Side-chain swaps in a minibinder against an SCP2 domain

The starting design is a 64-residue minibinder that lays two helices against its target, an SCP2 domain-containing protein from leotiomyceta. All structures and outcomes here are model predictions, untested by experiment.

Target sequence: MSLKNDKFPSSAAFDAINDALQASEADRKDAIKQGNAVFAFNLKNAAGETESWHIDLKNKGVVGKGPGDKPTVTLSLSESDFGALVAGKANAQRLFMSGKLKIKGDVMKATKLDPILKKAQTKAKL

Starting design: EEIEFSPEAREIIAEVLAEGDELFAKRGGGSKRPIAFIYFMAYIVKAKERAAEEEAKEAEEKEQ

A model of the two together, with the target as the first chain:
Amino acid sequence: MSLKNDKFPSSAAFDAINDALQASEADRKDAIKQGNAVFAFNLKNAAGETESWHIDLKNKGVVGKGPGDKPTVTLSLSESDFGALVAGKANAQRLFMSGKLKIKGDVMKATKLDPILKKAQTKAKL
Amino acid sequence: EEIEFSPEAREIIAEVLAEGDELFAKRGGGSKRPIAFIYFMAYIVKAKERAAEEEAKEAEEKEQ
Repeated sequence: MSLKNDKFPSSAAFDAINDALQASEADRKDAIKQGNAVFAFNLKNAAGETESWHIDLKNKGVVGKGPGDKPTVTLSLSESDFGALVAGKANAQRLFMSGKLKIKGDVMKATKLDPILKKAQTKAKL
Repeated sequence: EEIEFSPEAREIIAEVLAEGDELFAKRGGGSKRPIAFIYFMAYIVKAKERAAEEEAKEAEEKEQ
């Protein structure tokens, strides 16, 4: 409910997303199943300040402040671009290709949890 | 700090993100937008996984 940070106006979207996840157990469970990841969002405002939020679609199906515990995917973009993206006024492909959206993840996690790379994980000793 | 993707991996990310953008545009109107954005995030995971697979393949070839 108080996820919005007034210095980052687009962060109001995190409240809306969290409200949607909490309104329906079925939707929350489906989101966890399809996401199966913890998403960290690093937003930068016009003053150059940066803040983080996370969306946990691996365990609890909730939105929180900060980068979360061991985020699987980290997205970095300006708060204004984030606002345009969630409003449907910008698209992720263009933001990514122009360098305005940066996507990174845990390299070790990607190697161990990537379904296509499962054979590499099974090769490691327990 | 920042992982630079190869040209091939970047192209894969762009293609998967375009698929996600199209889904979000179709489903993201009005009160459904927060739910539609959640499904769009699954495409971001798919894009990252596909890019990591491509980079791992490239690294294996380099070691030979």

The binder's second helix supplies most of the interface. Its Phe37, Ile38, Met41 and Ile44 meet a hydrophobic surface that includes target Ile17, Leu21, Phe39, Phe41, Leu75 and Leu85. The first helix runs along target Asn91 to Met97, with binder Leu17 against target Ala92, Gln93 and Phe96, and binder Asp21 hydrogen bonded to the nearby backbone.

Mutant 1. Changing glutamate 1 to serine, glutamate 4 to aspartate and phenylalanine 5 to tyrosine is predicted to be beneficial. All three lie in the binder's opening loop, where neither Ser1 nor Asp4 holds a lasting contact. Phe5 only grazes target Ile103, whereas Tyr5 hydrogen bonds to its backbone. The added hydroxyl is a plausible source of the gain, though it is not tested alone. This mutant becomes the parent sequence.

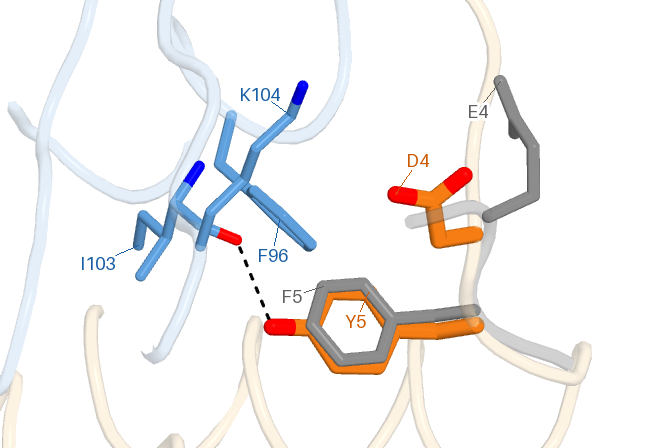
Phenylalanine 5 to tyrosine and glutamate 4 to aspartate near target Phe96, Ile103 and Lys104, with old side chains gray, new ones orange and target residues blue. In every panel, a dashed line is a polar contact in that particular model; the discussion ignores those that don't recur across predictions.

Mutant 2. Tyrosine 39 to arginine with lysine 48 to tyrosine, both in the second helix, ranks higher than the parent sequence. Arg39 turns a hydrogen bond with target Asp30 into a salt bridge, giving up contact with target Gln34. Where Lys48 rests against target Val73, Gly105 and Met108, Tyr48 lies along Gly105 and Asp106 and hydrogen bonds to the backbone of Asp106 and Val107. Either swap could account for the gain, and both are carried forward.

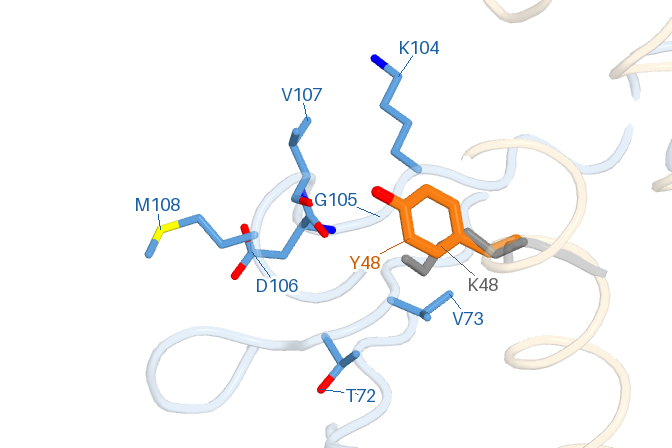
Lysine 48 to tyrosine beside target Val73 and Gly105 to Met108.

Mutant 3. The calculation strongly disfavors arginine 10 to lysine with aspartate 21 to leucine. Lys10 keeps the first helix's contact with target Phe96. Leu21 still touches target Asn91 and Ala92 but cannot make the aspartate's hydrogen bonds to the backbone of Ala92 and Gln93. A carboxylate suits the exposed amides at the start of a target helix, so its removal is the likelier cause. Neither swap is kept.

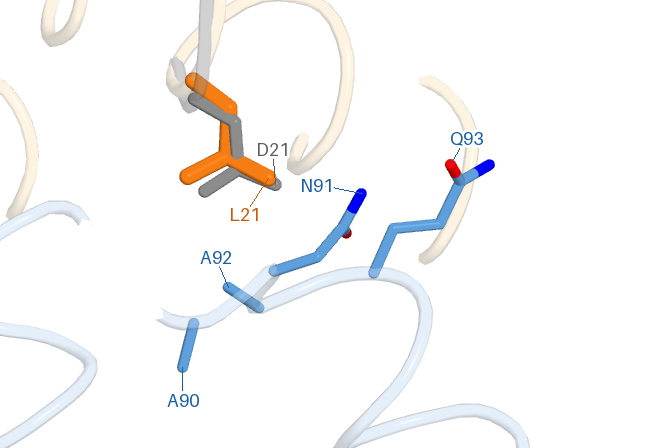
Aspartate 21 to leucine beside target Asn91, Ala92 and Gln93.

Mutant 4. Leucine 17 to serine with glutamate 49 to leucine is expected to hurt badly. Leu17 spans target Ala92, Gln93, Phe96 and Ile103, while the small, polar serine reaches only Gln93, and the binder adopts a different pose. On the second helix, Leu49 trades a faint contact with target Lys109 for one with Val107. Lost hydrophobic packing at position 17 probably dominates, and the parent sequence stands.

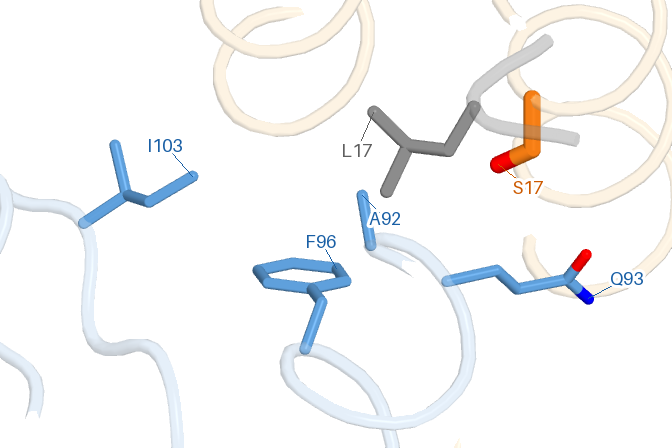
Leucine 17 to serine among target Ala92, Gln93, Phe96 and Ile103.

Mutant 5. On its own, isoleucine 44 to valine is predicted to be neutral. The shorter side chain still reaches Leu75 and Ile103 on the target's strands, suggesting that the extra carbon is dispensable. Elsewhere, gains such as a salt bridge from binder Glu49 to target Lys112 accompany losses at target Leu57 and Gln34. Ile44 stays.

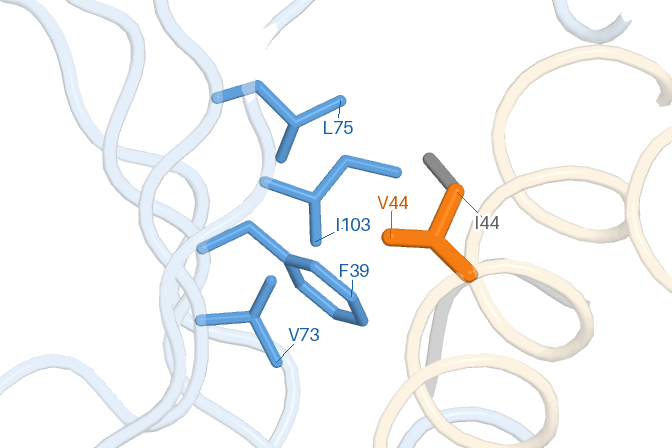
Isoleucine 44 to valine facing target Leu75 and Ile103.

Mutant 6. Aspartate 4 to alanine, valine 45 to glutamate and glutamate 53 to methionine together rank level with the parent sequence. Loop position 4 stays clear of the target. Glu45 touches target Phe39 as the valine does, presumably through its methylene groups, and Met53 finds a new contact with target Leu117. That extra hydrophobic contact brings no net benefit, and the swaps are dropped.

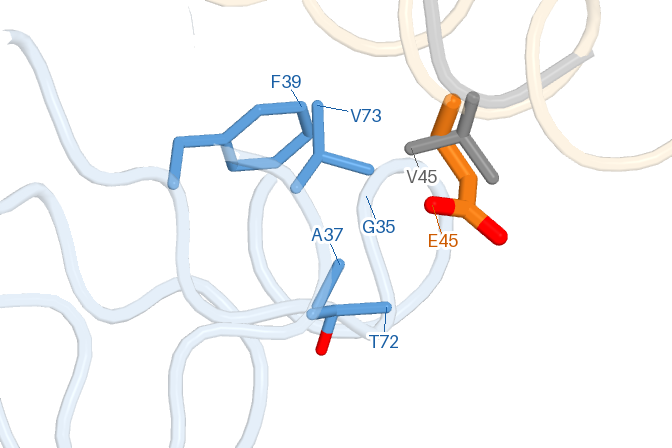
Valine 45 to glutamate near target Gly35, Ala37 and Phe39.

Mutant 7. The calculation is indifferent to proline 34 to tryptophan, methionine 41 to leucine and alanine 56 to methionine. Early in the second helix, Trp34 adds target Ala13 and Val86 to the proline's contacts with Ala16 and Ile17. Leu41 retains target Phe39 and Phe41 but loses Ile55 and Leu57, while Met56 only brushes target Val107. Gains and losses may cancel, or each swap may simply be tolerated. None is carried forward.

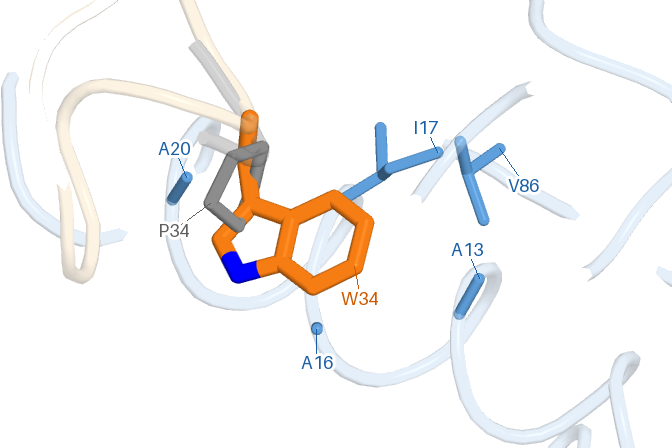
Proline 34 to tryptophan beside target Ala13, Ala16, Ile17 and Val86.

Mutant 8. Leucine 17 to valine with alanine 42 to serine ranks lower. Val17 remains against target Ala92 and Gln93 but falls short of Phe96 and Ile103, whereas Ser42 preserves the contact with target Gln34. Position 17 seems to need reach as well as hydrophobicity, although the serine may share the blame. The parent sequence is unchanged.

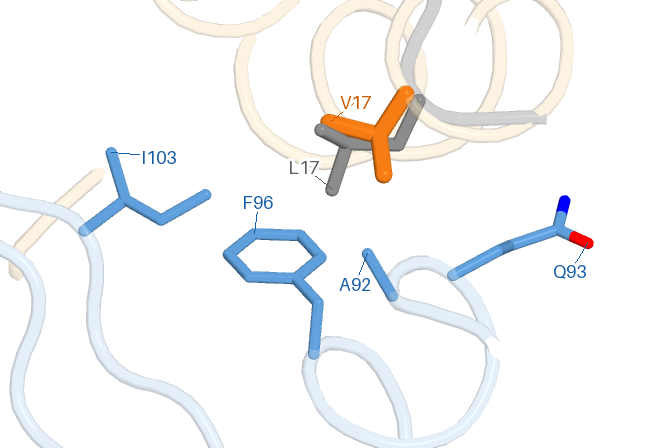
Leucine 17 to valine among target Ala92, Gln93, Phe96 and Ile103.

Mutant 9. Arginine 33 to asparagine with tyrosine 48 to leucine is expected neither to help nor to hurt. Asn33 lets go of target Ala87, including a backbone hydrogen bond. Leu48 gives up the tyrosine's hydrogen bonds and settles against target Val73 and Ile103. Those polar contacts therefore look replaceable, perhaps because hydrophobic packing compensates. The parent sequence keeps Arg33 and Tyr48.

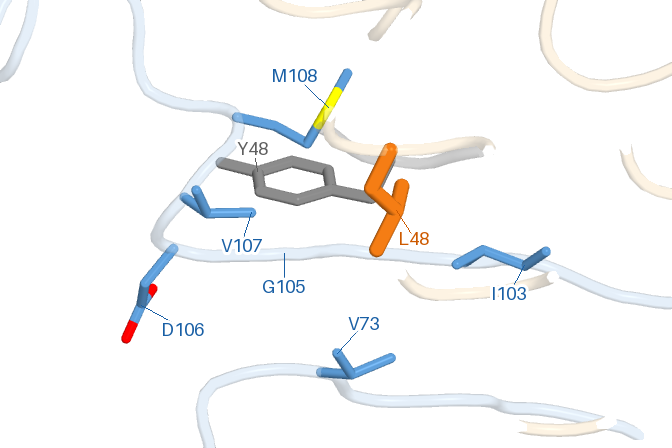
Tyrosine 48 to leucine near target Val73, Ile103, Gly105 and Asp106.

Mutant 10. Swapping leucine 17 to phenylalanine and phenylalanine 37 to tyrosine is predicted to be highly deleterious. Both residues keep their contacts, with Phe17 adding target Leu101 and Tyr37 adding target Phe82. However, binder Tyr5 loses its hydrogen bond, and binder Met41 loses target Ile55 and Leu57. The larger residue at 17 may wedge the surfaces apart, or the hydroxyl at 37 may be costly among nonpolar neighbors. Both swaps are discarded.

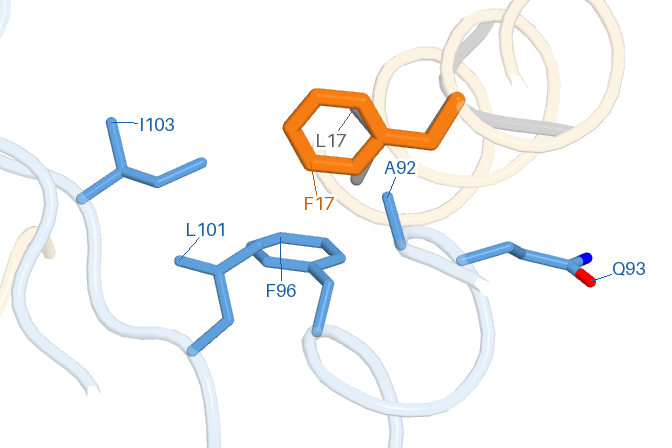
Leucine 17 to phenylalanine beside target Phe96, Leu101 and Ile103.

Mutant 11. With arginine 10 to tyrosine, methionine 41 to isoleucine and tyrosine 48 to histidine, the design ranks far lower. Tyr10 touches target Met97 as well as Phe96. Ile41 loses target Ile55, and His48 stays by target Gly105 without the backbone hydrogen bonds. Mutants 7 and 9 tolerate similar losses, so contacts alone do not explain the drop. Isoleucine's branching close to the backbone might fit poorly at 41. Nothing is retained.

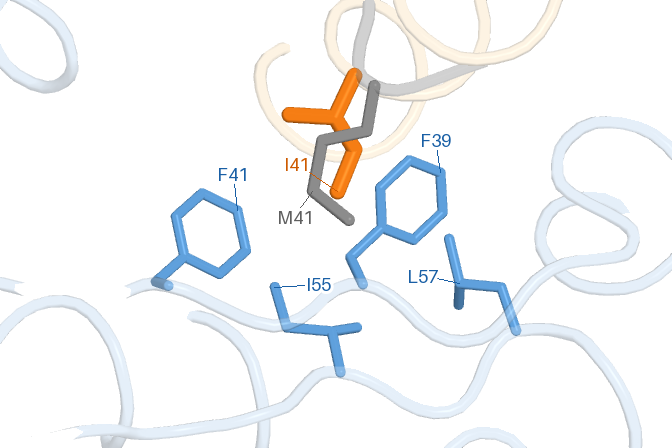
Methionine 41 to isoleucine among target Phe39, Phe41, Ile55 and Leu57.

Mutant 12. Three swaps in the first helix, isoleucine 13 to valine, alanine 14 to glycine and leucine 17 to isoleucine, are heavily disfavored by the calculation. Val13 still meets target Phe96. Gly14 loses target Met97 while making a backbone hydrogen bond to Gln93, and Ile17 no longer reaches target Ile103. Glycine tends to destabilize helices, which may compound a poorer fit at 17. The parent sequence carries on.

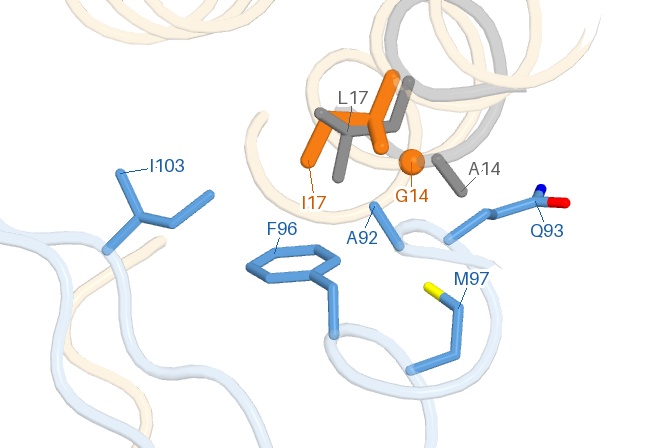
Leucine 17 to isoleucine and alanine 14 to glycine beside target Gln93, Phe96, Met97 and Ile103.

Mutant 13. A single swap in the opening loop, glutamate 2 to proline, is expected to help. Neither residue holds a steady contact, so there is no direct explanation at the interface. Farther away, binder Glu49 forms a salt bridge with target Lys112 and binder Glu53 meets target Leu113, while binder Met41 loses target Leu57. Proline may act indirectly by stiffening the loop. Pro2 joins the parent sequence.

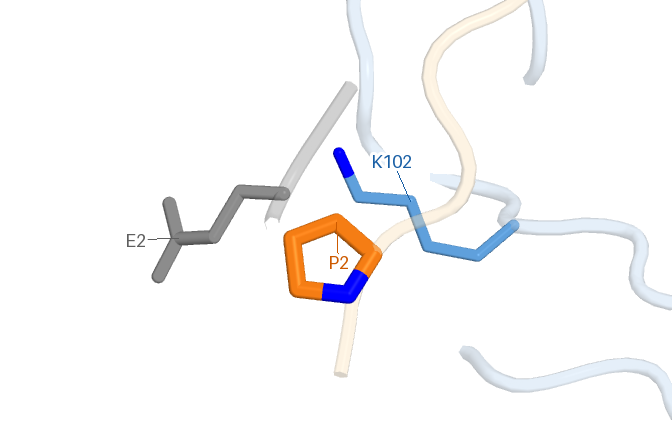
Glutamate 2 to proline with target Lys102, the old binder overlaid on the new pose.

Mutant 14. Alanine 18 to serine, arginine 39 to leucine and tyrosine 48 to phenylalanine rank far below the new parent sequence. Ser18 stays against target Gln93. Leu39 forfeits the salt bridge and merely skims target Asp30 and Gln34. Phe48 loses the hydrogen bond to target Gly105 and contacts Val107 instead, and binder Glu49 loses its salt bridge. Since mutant 9 tolerates a nonpolar residue at 48, the lost charge at 39 is the leading suspect. The swaps are set aside.

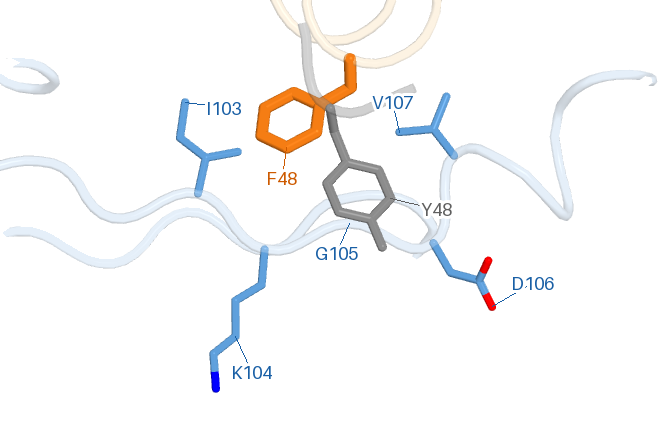
Tyrosine 48 to phenylalanine along target Ile103 to Val107.

Mutant 15. Isoleucine 38 to methionine with methionine 41 to tyrosine is predicted to be severely deleterious. In the middle of the hydrophobic interface, Met38 exchanges target Ala31 for Leu57, and Tyr41 adds target Leu75. The binder shifts, and its Glu49 and Glu53 lose their partners. A rigid ring with a polar tip may be too much for the space methionine occupies, though the two swaps are not separated. Neither is adopted.

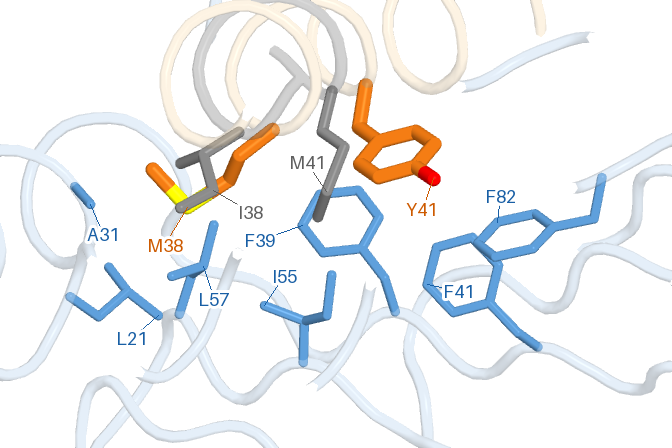
Isoleucine 38 to methionine and methionine 41 to tyrosine among target Leu21, Ala31, Phe39, Phe41, Ile55 and Leu57.

Mutant 16. Alanine 14 to valine leaves the ranking about where it is. Val14 touches target Gln93 and Phe96 in addition to Met97, while binder Ile3 slips off target Lys104. This part of the first helix appears to have room for a slightly larger side chain without rewarding it. Ala14 remains.

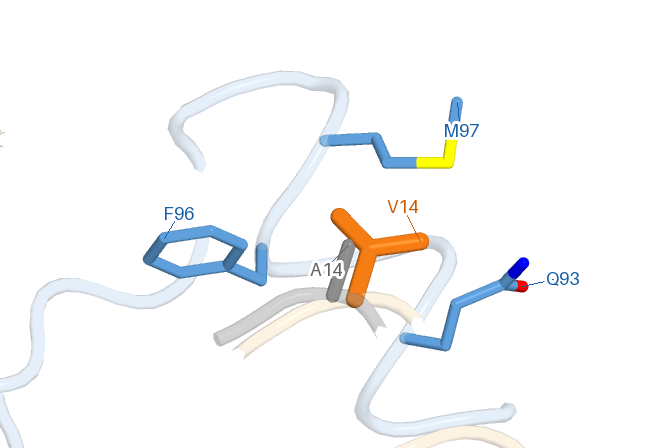
Alanine 14 to valine beside target Gln93, Phe96 and Met97.

Mutant 17. Combining isoleucine 13 to valine with valine 45 to lysine is predicted to be neutral. Val13 again keeps target Phe96, which points to positions 14 and 17 as the trouble in mutant 12. Lys45 lies along target Ala37 and Phe39 and hydrogen bonds to the backbone of Gly35 and Asn36. Lost contacts at binder Ile3, Glu49 and Glu53 may offset these gains. The parent sequence is retained.

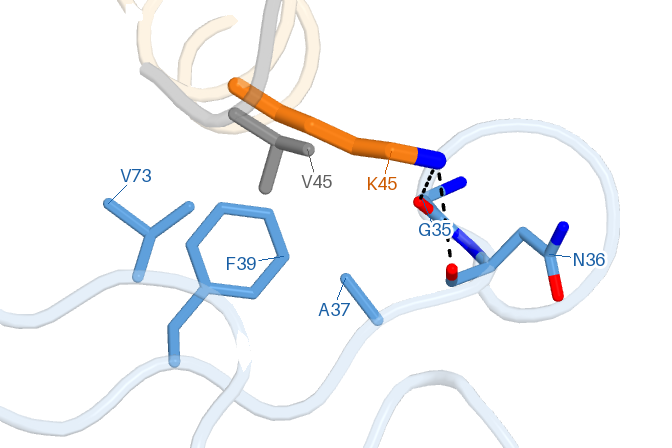
Valine 45 to lysine near target Gly35, Asn36, Ala37 and Phe39.

Mutant 18. Alanine 42 to isoleucine is disfavored by the calculation. Either residue sits against target Gln34, but with isoleucine, binder Ile38 loses target Ala31, and binder Ile3 and Glu49 also lose their partners. The bulkier side chain probably pushes the second helix off the facing target helix. Ala42 is kept.

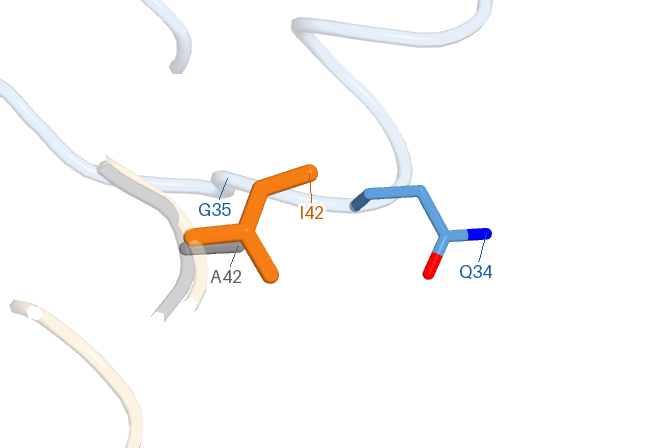
Alanine 42 to isoleucine opposite target Gln34 and Gly35.

The best design is mutant 13, which carries Ser1, Pro2, Asp4, Tyr5, Arg39 and Tyr48. It ranks far higher than the starting design, and its interface is predicted with confidence.

Final design: SPIDYSPEAREIIAEVLAEGDELFAKRGGGSKRPIAFIRFMAYIVKAYERAAEEEAKEAEEKEQ

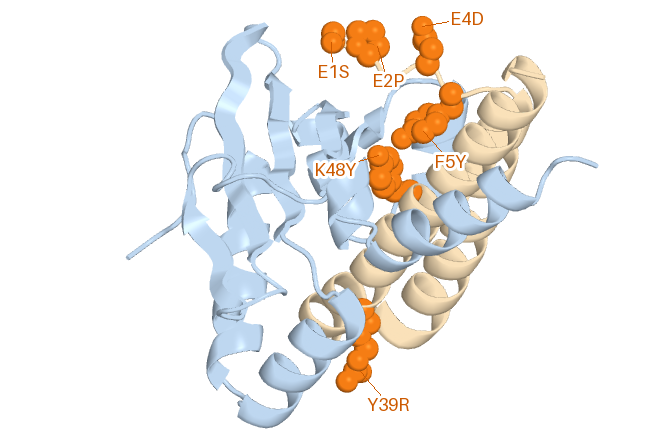
The whole final complex, with the target pale blue, the binder pale orange and side chains that differ from the start as orange spheres.

Against this target, the predictions favor a closely fitted hydrophobic center formed by binder Leu17, Phe37, Ile38, Met41 and Ile44. Leucine looks best at 17, where it reaches target Phe96 and Ile103. Every mutant that replaces it ranks lower, although each also carries other swaps. Methionine or leucine suits 41, isoleucine or valine suits 44, and alanine is preferred at 42.

Around that center, the favored designs match polar groups to the target: Asp21 to the backbone of target Ala92 and Gln93, Arg39 to target Asp30, and Tyr5 to the backbone of target Ile103. Proline is favored at binder position 2, and positions 33, 34, 45 and 48 allow some variety. The predictions argue against nonpolar replacements at 21 and 39 and bulk at 42, and more tentatively against tyrosine at 37 or 41, isoleucine at 41 and glycine at 14. Larger side chains that merely touch more of the target are not expected to help.